Interviewer: The target is Mini-ribonuclease 3 from Bacillota: MRTYSPITLAFVGDAVYELLVRQYIAQHMNAPANKLHLKAVERVCCTFQSQAFARIEPVLTQEEADVFRRGRNSSTQRVPKHAKPVEYRRATGVEALFGYLYLKGDNQRIEELFARMMEDEGKTDSDSAQEKDNAQSHE

The starting nanobody, numbered sequentially rather than by an antibody scheme, is: QLQLVESGGGLVQAGGSLRLSCTASGSVYMMGWFRQGPGKEREFVAVIKLDDGKLYYVDSVKGRFTISRDNAKNTLYLQMNSLKSEDTAVYYCAASDNSGGYGYQYWGKGTRVTVSS

Co-folded model of the target and the binder:
Amino acid sequence: MRTYSPITLAFVGDAVYELLVRQYIAQHMNAPANKLHLKAVERVCCTFQSQAFARIEPVLTQEEADVFRRGRNSSTQRVPKHAKPVEYRRATGVEALFGYLYLKGDNQRIEELFARMMEDEGKTDSDSAQEKDNAQSHE
Amino acid sequence: QLQLVESGGGLVQAGGSLRLSCTASGSVYMMGWFRQGPGKEREFVAVIKLDDGKLYYVDSVKGRFTISRDNAKNTLYLQMNSLKSEDTAVYYCAASDNSGGYGYQYWGKGTRVTVSS
Repeated sequence: MRTYSPITLAFVGDAVYELLVRQYIAQHMNAPANKLHLKAVERVCCTFQSQAFARIEPVLTQEEADVFRRGRNSSTQRVPKHAKPVEYRRATGVEALFGYLYLKGDNQRIEELFARMMEDEGKTDSDSAQEKDNAQSHE
Repeated sequence: QLQLVESGGGLVQAGGSLRLSCTASGSVYMMGWFRQGPGKEREFVAVIKLDDGKLYYVDSVKGRFTISRDNAKNTLYLQMNSLKSEDTAVYYCAASDNSGGYGYQYWGKGTRVTVSS
């Protein structure tokens, strides 16, 4: 049973997701303070959240997908002028999903989904095959 | 209109193997398996995105379950090895046709897998 509006879920989820990002950066990266801030901004922005959602979309339950969709649909009138509307709506859906899971107390599911959203970070850093393939295609 | 037909469930001893199959009657964007154990919520097991071939597994089945597809028969398989009692559940085939809703719009009736100790 749902007890919160999608806007309220996204409000909570914004904080939850940002905490997870900052925790992830603290645990996996050593960098000067200004670089830590930039890495956090990169991962909390609408573009990143929208792209990273593709990594979790296939694994969502129907209930989770419904929460995401309601959050995405709730943001049609509040898109910042520097954001692409589609990306902003998806980011709001991601935030609603994390807010929902947090308020439900499902910390294990939060960890599973967040890890998948960050998977390309480790894959990009440790999977230099994509970077090597691009470099080889230049040759 | 898209129909999913499942088969392959049954009773098996711990450590054993089963292979589930699911045939789709039309074009799909994603297909996969979800399961619902006794007294538990339905959970993700394994999914394949058909546009790029990416595979997704819940951590508890990595290395034991393998999802695959026969494109010619439009049939999805789940090879389940080293089965544990915790794998006991009704397994559901699910598919998405990318029709504008997130999640899976089509579901099979489920096939029961029981792993005895």

Designer: The structures and outcomes here are computed predictions, plausible but untested by experiment.

Interviewer: How would you tag the variant with binder swaps V47A and G100D: better, worse or tie?

Designer: Better, by prediction, so it becomes the parent sequence for further swaps. V47 rests against target P58, which the smaller alanine only grazes. G100 has no stable partner, while D100 makes a backbone hydrogen bond with target R72. The binder also shifts, bringing its Y29 and K49 to target E57 and drawing its Y102 away from target F53, E57 and F68. Neither swap can take the credit alone.

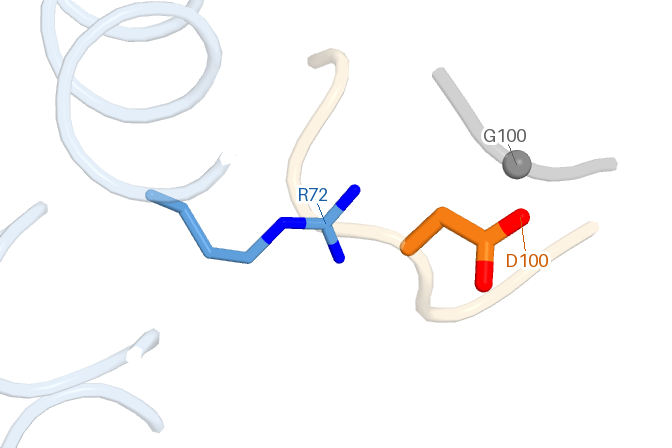
G100D near target R72, with the old binder overlaid on the new pose: old residue gray, new side chain orange, target blue. Each close-up shows one of several predicted models, with close polar atoms joined by dashes; the discussion ignores those that don't recur across predictions.

Interviewer: Does Y102I weaken or strengthen the binder's grip?

Designer: It strengthens the predicted grip and joins the parent sequence. The tyrosine lies against target R69 and R72, hydrogen bonding to the latter. In a shifted pose, isoleucine nestles among target F53, A65, F68 and R69, a largely hydrophobic patch that probably suits a compact, nonpolar side chain. Binder D100 gains a salt bridge to target R72, though binder Y29 and K49 lose their bonds to target E57.

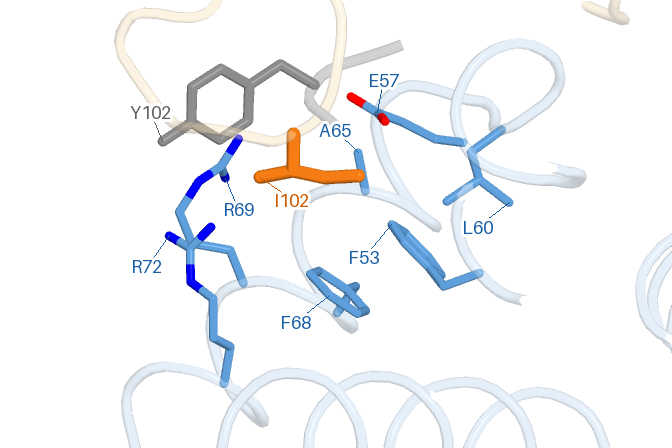
Y102I among target F53, A65, F68, R69 and R72.

Interviewer: Is K49R likely to reinforce the interaction?

Designer: No, it likely leaves it as is, so K49 stays. Both side chains lean on target P58, and arginine adds a hydrogen bond to the backbone of target A54. That bond may simply replace one made with water.

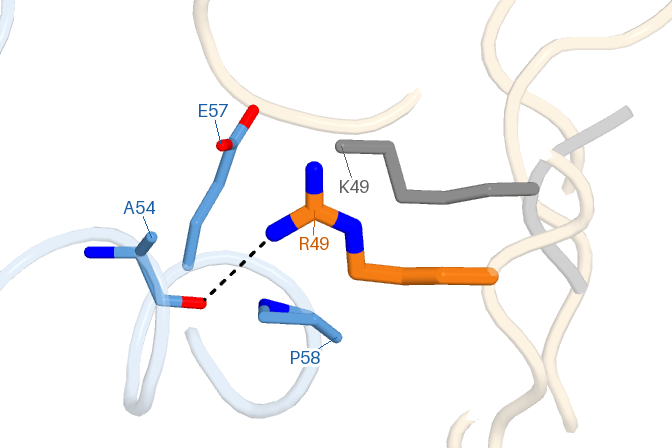
K49R beside target A54, E57 and P58.

Interviewer: Does I102M make the binder stick better?

Designer: No, predicted binding is worse. The pose moves, and methionine keeps target R69 but loses F53, A65 and F68. The salt bridge from binder D100 to target R72 goes too. Methionine is also hydrophobic, so isoleucine's shorter, branched shape seems to matter.

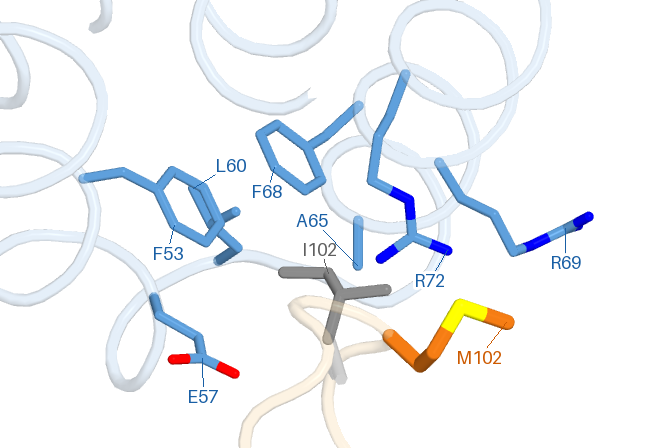
I102M with target F53, A65, F68 and R69.

Interviewer: Better, worse or tie for D100Q?

Designer: A predicted tie, and D100 stays. Aspartate forms salt bridges with target R69 and R72, whereas neutral glutamine only brushes R72. Those charge pairs apparently add little, perhaps because stripping water from the charges costs about what pairing returns.

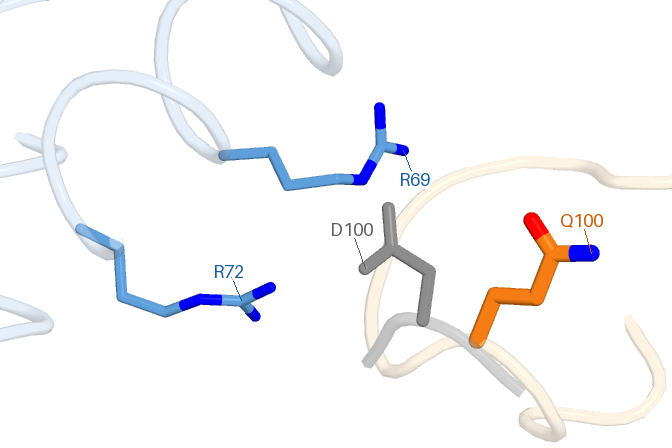
D100Q near target R69 and R72.

Interviewer: Does going back to glycine with D100G loosen or tighten the grip?

Designer: Neither, the modelled grip is essentially unchanged, and the parent sequence keeps D100. Glycine gives up the salt bridges and the backbone bond with target R72, while binder G103 gains a backbone hydrogen bond with target E57. Aspartate looks dispensable here, hinting that V47A matters more in the earlier pair, although the binder now also carries I102.

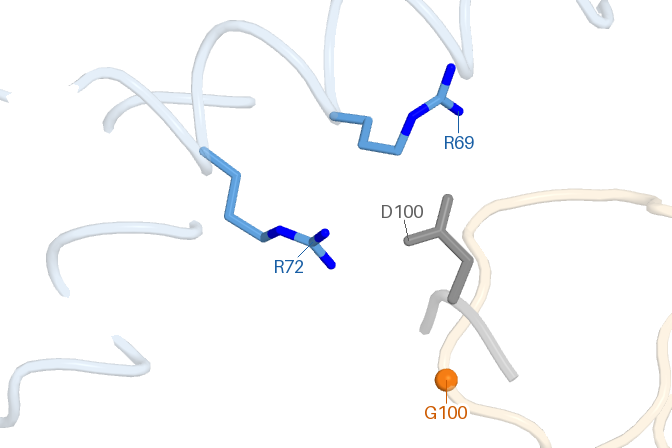
D100G near target R69 and R72.

Interviewer: Are G101Y and Y104L together likely to reinforce the interaction?

Designer: No, they likely undermine it severely. In the parent sequence, G101 skims target E57, R72 and R90, while Y104 sits against target P58 and hydrogen bonds to its backbone. The variant cannot be placed reliably, so its contacts are unknown. Tyrosine might crowd position 101, and leucine has no hydroxyl to offer at 104, but this pair cannot separate those effects.

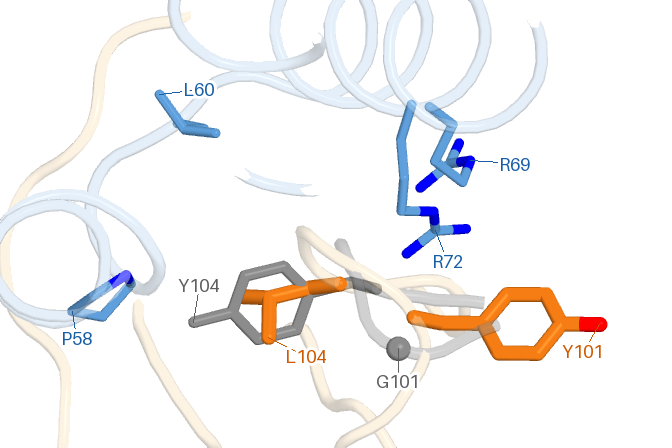
G101Y and Y104L with target P58, L60, R69 and R72.

Interviewer: Does the binder stick better with Y56M and I102R?

Designer: No, binding is predicted to be far worse. As the pose shifts, binder position 56 trades target V59 for R55 while keeping P58. R102 loses the hydrophobic patch and retains only target R69, a like charge. That mismatch is a plausible cause, though Y56M may contribute.

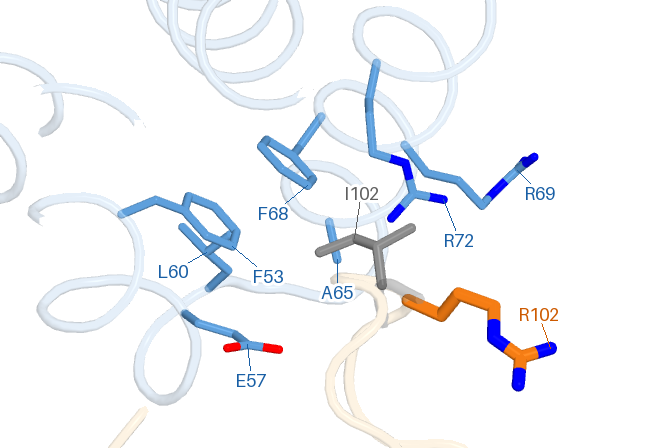
I102R with target F53, A65, F68 and R69.

Interviewer: Which tag does I102K get: better, worse or tie?

Designer: Worse, as modelled. Lysine also keeps only target R69 from isoleucine's contacts, and binder F34 loses target L60. A new backbone hydrogen bond between binder G101 and target E57 does not make up for it. A positive charge probably fits poorly on a nonpolar patch bordered by arginines.

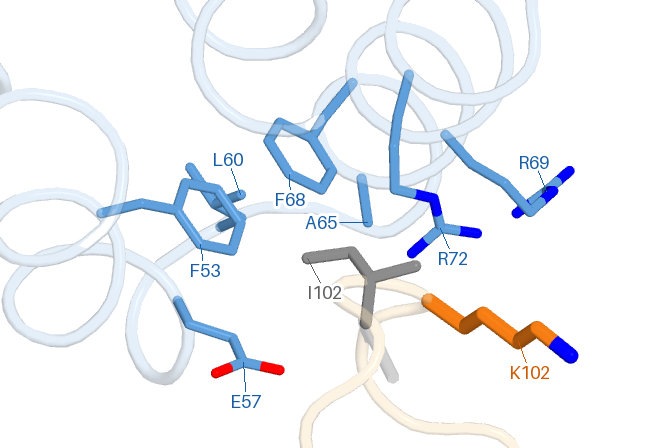
I102K with target F53, F68, R69 and R72.

Interviewer: Is the grip weaker or stronger with I102Q?

Designer: Weaker, in the prediction. Glutamine stays by target R69 but leaves F53, A65 and F68, although the repositioned binder gains hydrogen bonds to target E57 and Q62. Since glutamine is neutral, the lost fit seems a better common explanation than charge.

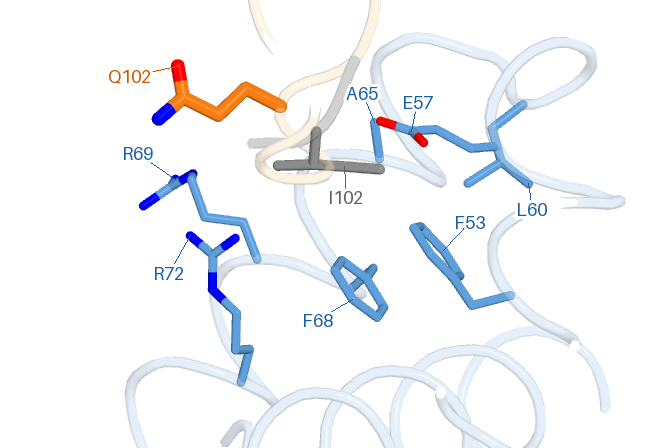
I102Q with target F53, E57, A65, F68 and R69.

Interviewer: Is M30R with A47V likely to reinforce the interaction?

Designer: No, the pair likely undermines it. M30 lies against target E57 and P58, and arginine keeps P58 while forming a salt bridge with E57. Valine restores closer contact with target P58. Elsewhere, binder W107 loses target Q62, and the contacts of binder D100 and I102 rearrange. The local gains look attractive, so the contacts do not clearly explain the result or single out either swap.

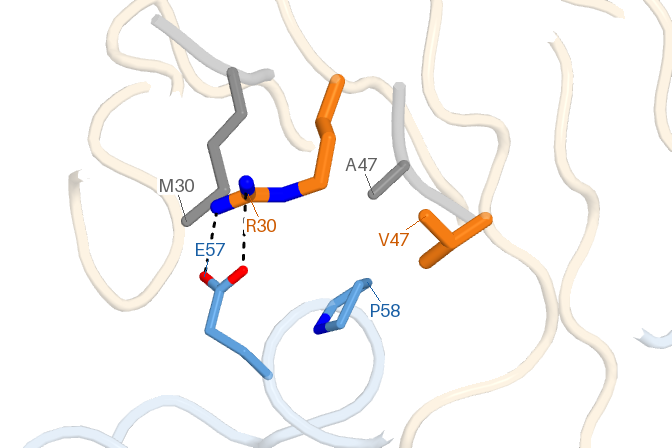
M30R and A47V beside target E57 and P58.

Interviewer: Does A47I alone help the binder stick?

Designer: No, it makes predicted binding worse. Isoleucine presses on target P58 where alanine hardly reaches, and binder F34 loses target L60. My inference is that a small residue at 47 leaves room for the surrounding surfaces to settle together.

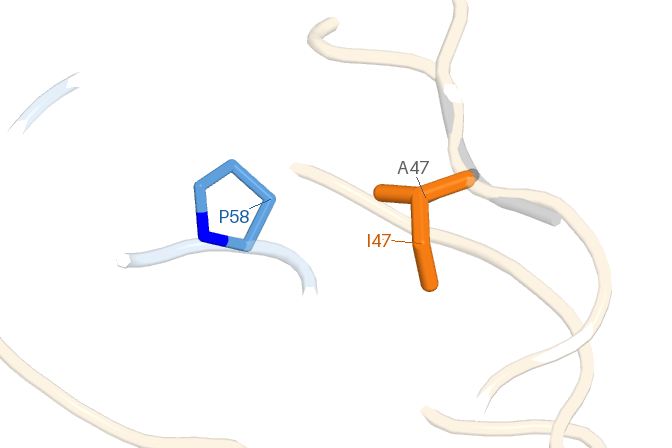
A47I beside target P58, with the old binder overlaid on the new pose.

Interviewer: Is the Y29K variant better, worse or a tie?

Designer: A computed tie, so the parent sequence stands. Tyrosine makes only glancing contact with target E57, and lysine finds no lasting partner. Binder M30 loses target E57 and binder D100 loses its backbone bond with target R72, at little apparent cost.

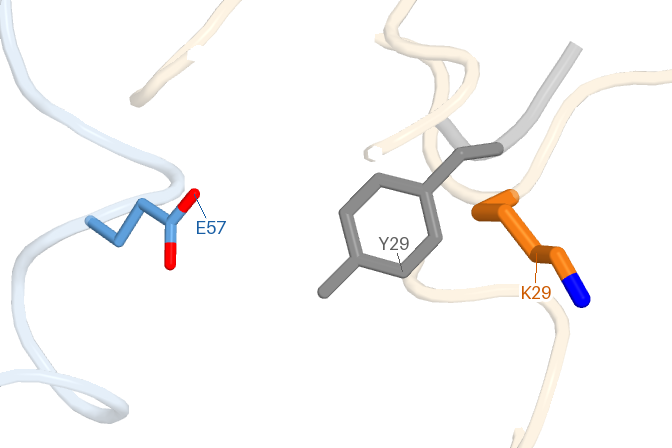
Y29K near target E57.

Interviewer: Does I102W weaken or strengthen the grip?

Designer: It weakens the expected grip. In a shifted pose, tryptophan touches target R69 and makes a backbone hydrogen bond with target Q62, but loses F53, A65 and F68. Its large ring system is probably too bulky to sit where isoleucine does.

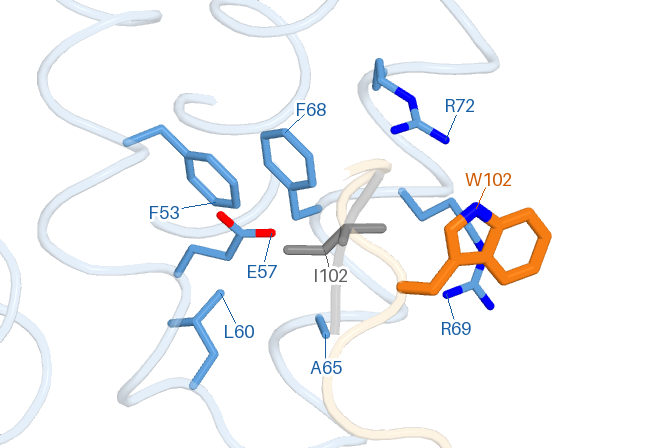
I102W with target F53, A65, F68 and R69.

Interviewer: Would you expect Y104V to reinforce the interaction?

Designer: No, I expect it to be badly undermined. The prediction gives no dependable placement for this variant. Valine lacks the ring and hydroxyl that likely let tyrosine cover target P58 and bond to its backbone. This swap stands alone, so it points directly to the importance of Y104.

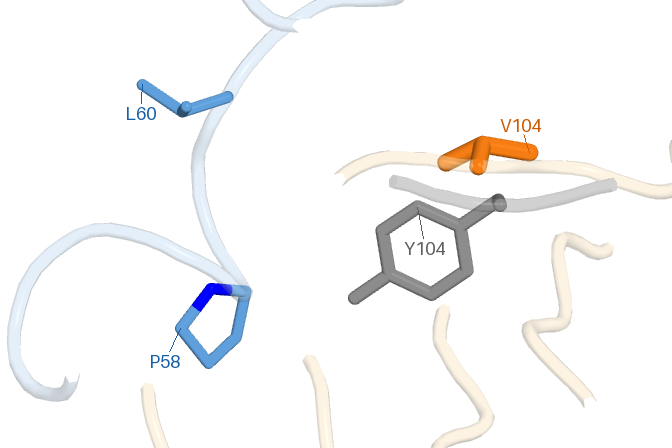
Y104V overlaid on the earlier design's pose, near target P58 and L60.

Interviewer: Does G103K make the binder stick better?

Designer: No, modelled binding is far worse, again without a trustworthy pose. Glycine lies just within reach of target E57 and A65. Lysine may find no room there, or the loop may need a backbone shape that glycine adopts more easily.

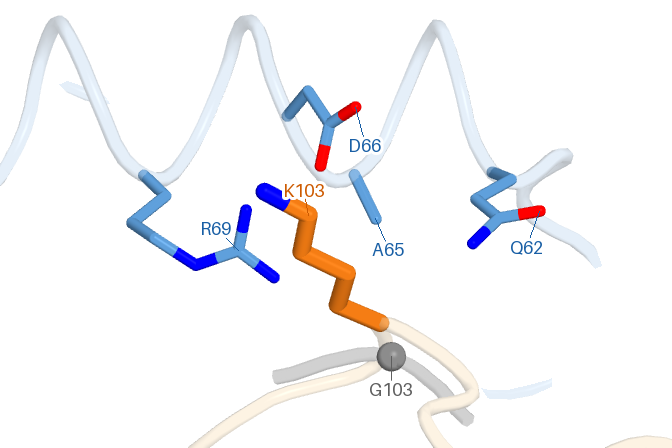
G103K overlaid on the earlier design's pose, near target Q62, A65, D66 and R69.

Interviewer: How would you tag Y29R: better, worse or tie?

Designer: Better, by prediction, and it enters the parent sequence. Where tyrosine merely grazes target E57, arginine forms a salt bridge. The pose shifts, and binder G103 adds a backbone hydrogen bond to the same glutamate, while binder D100 loses its bonds to target R72 and binder I102 leaves target R69. Since lysine only ties here, arginine's reach and forked head probably matter beyond its charge.

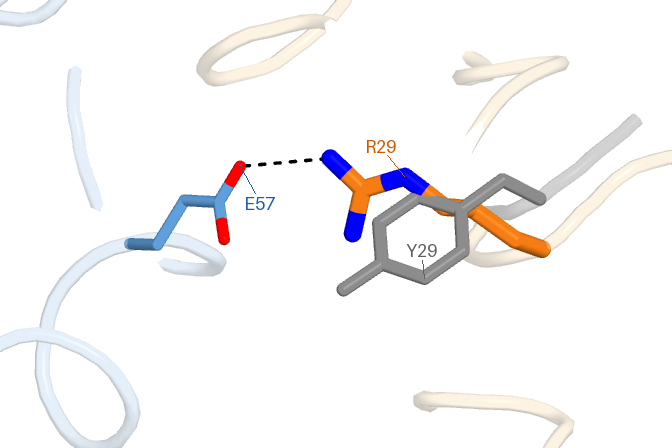
Y29R near target E57.

Interviewer: Which design is best overall?

Designer: The one carrying Y29R, V47A, G100D and Y102I, which has a confidently modelled interface and is predicted to be far better than the start: QLQLVESGGGLVQAGGSLRLSCTASGSVRMMGWFRQGPGKEREFVAAIKLDDGKLYYVDSVKGRFTISRDNAKNTLYLQMNSLKSEDTAVYYCAASDNSDGIGYQYWGKGTRVTVSS

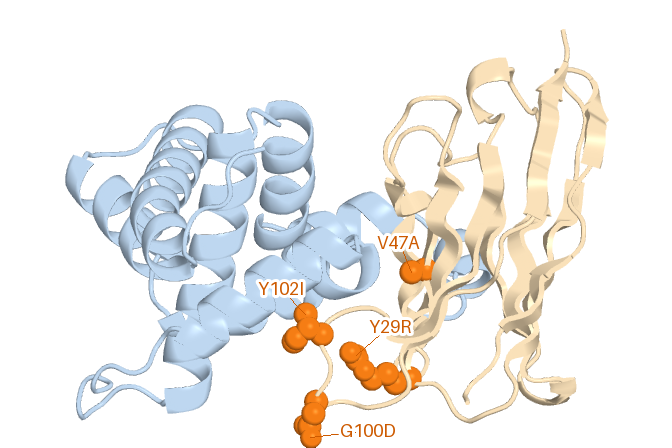
The final complex, with the target pale blue, the binder pale orange and side chains that differ from the start as orange spheres.

Interviewer: What does this target want from a binder?

Designer: The predictions favor a binder that surrounds target P58, using M30, K49, Y56 and Y104, with the tyrosine at 104 also bonding to the target's backbone. Nearby, they favor a small alanine at binder position 47. They prefer compact, branched isoleucine at 102 against target F53, A65 and F68, and arginine at 29 with glycine at 103 to engage target E57.

Around that core, binder F34 and F44 cover target V59 to T61, binder E41 pairs with target K104, and binder Y57 makes a backbone hydrogen bond with target R116, though no swap tests these. Binder position 49 accepts lysine or arginine, and 100 accepts aspartate, glutamine or glycine.

The predictions argue against bulk at 47, long, polar or aromatic side chains at 102, lysine in place of glycine at 103, and a smaller aliphatic residue in place of tyrosine at 104.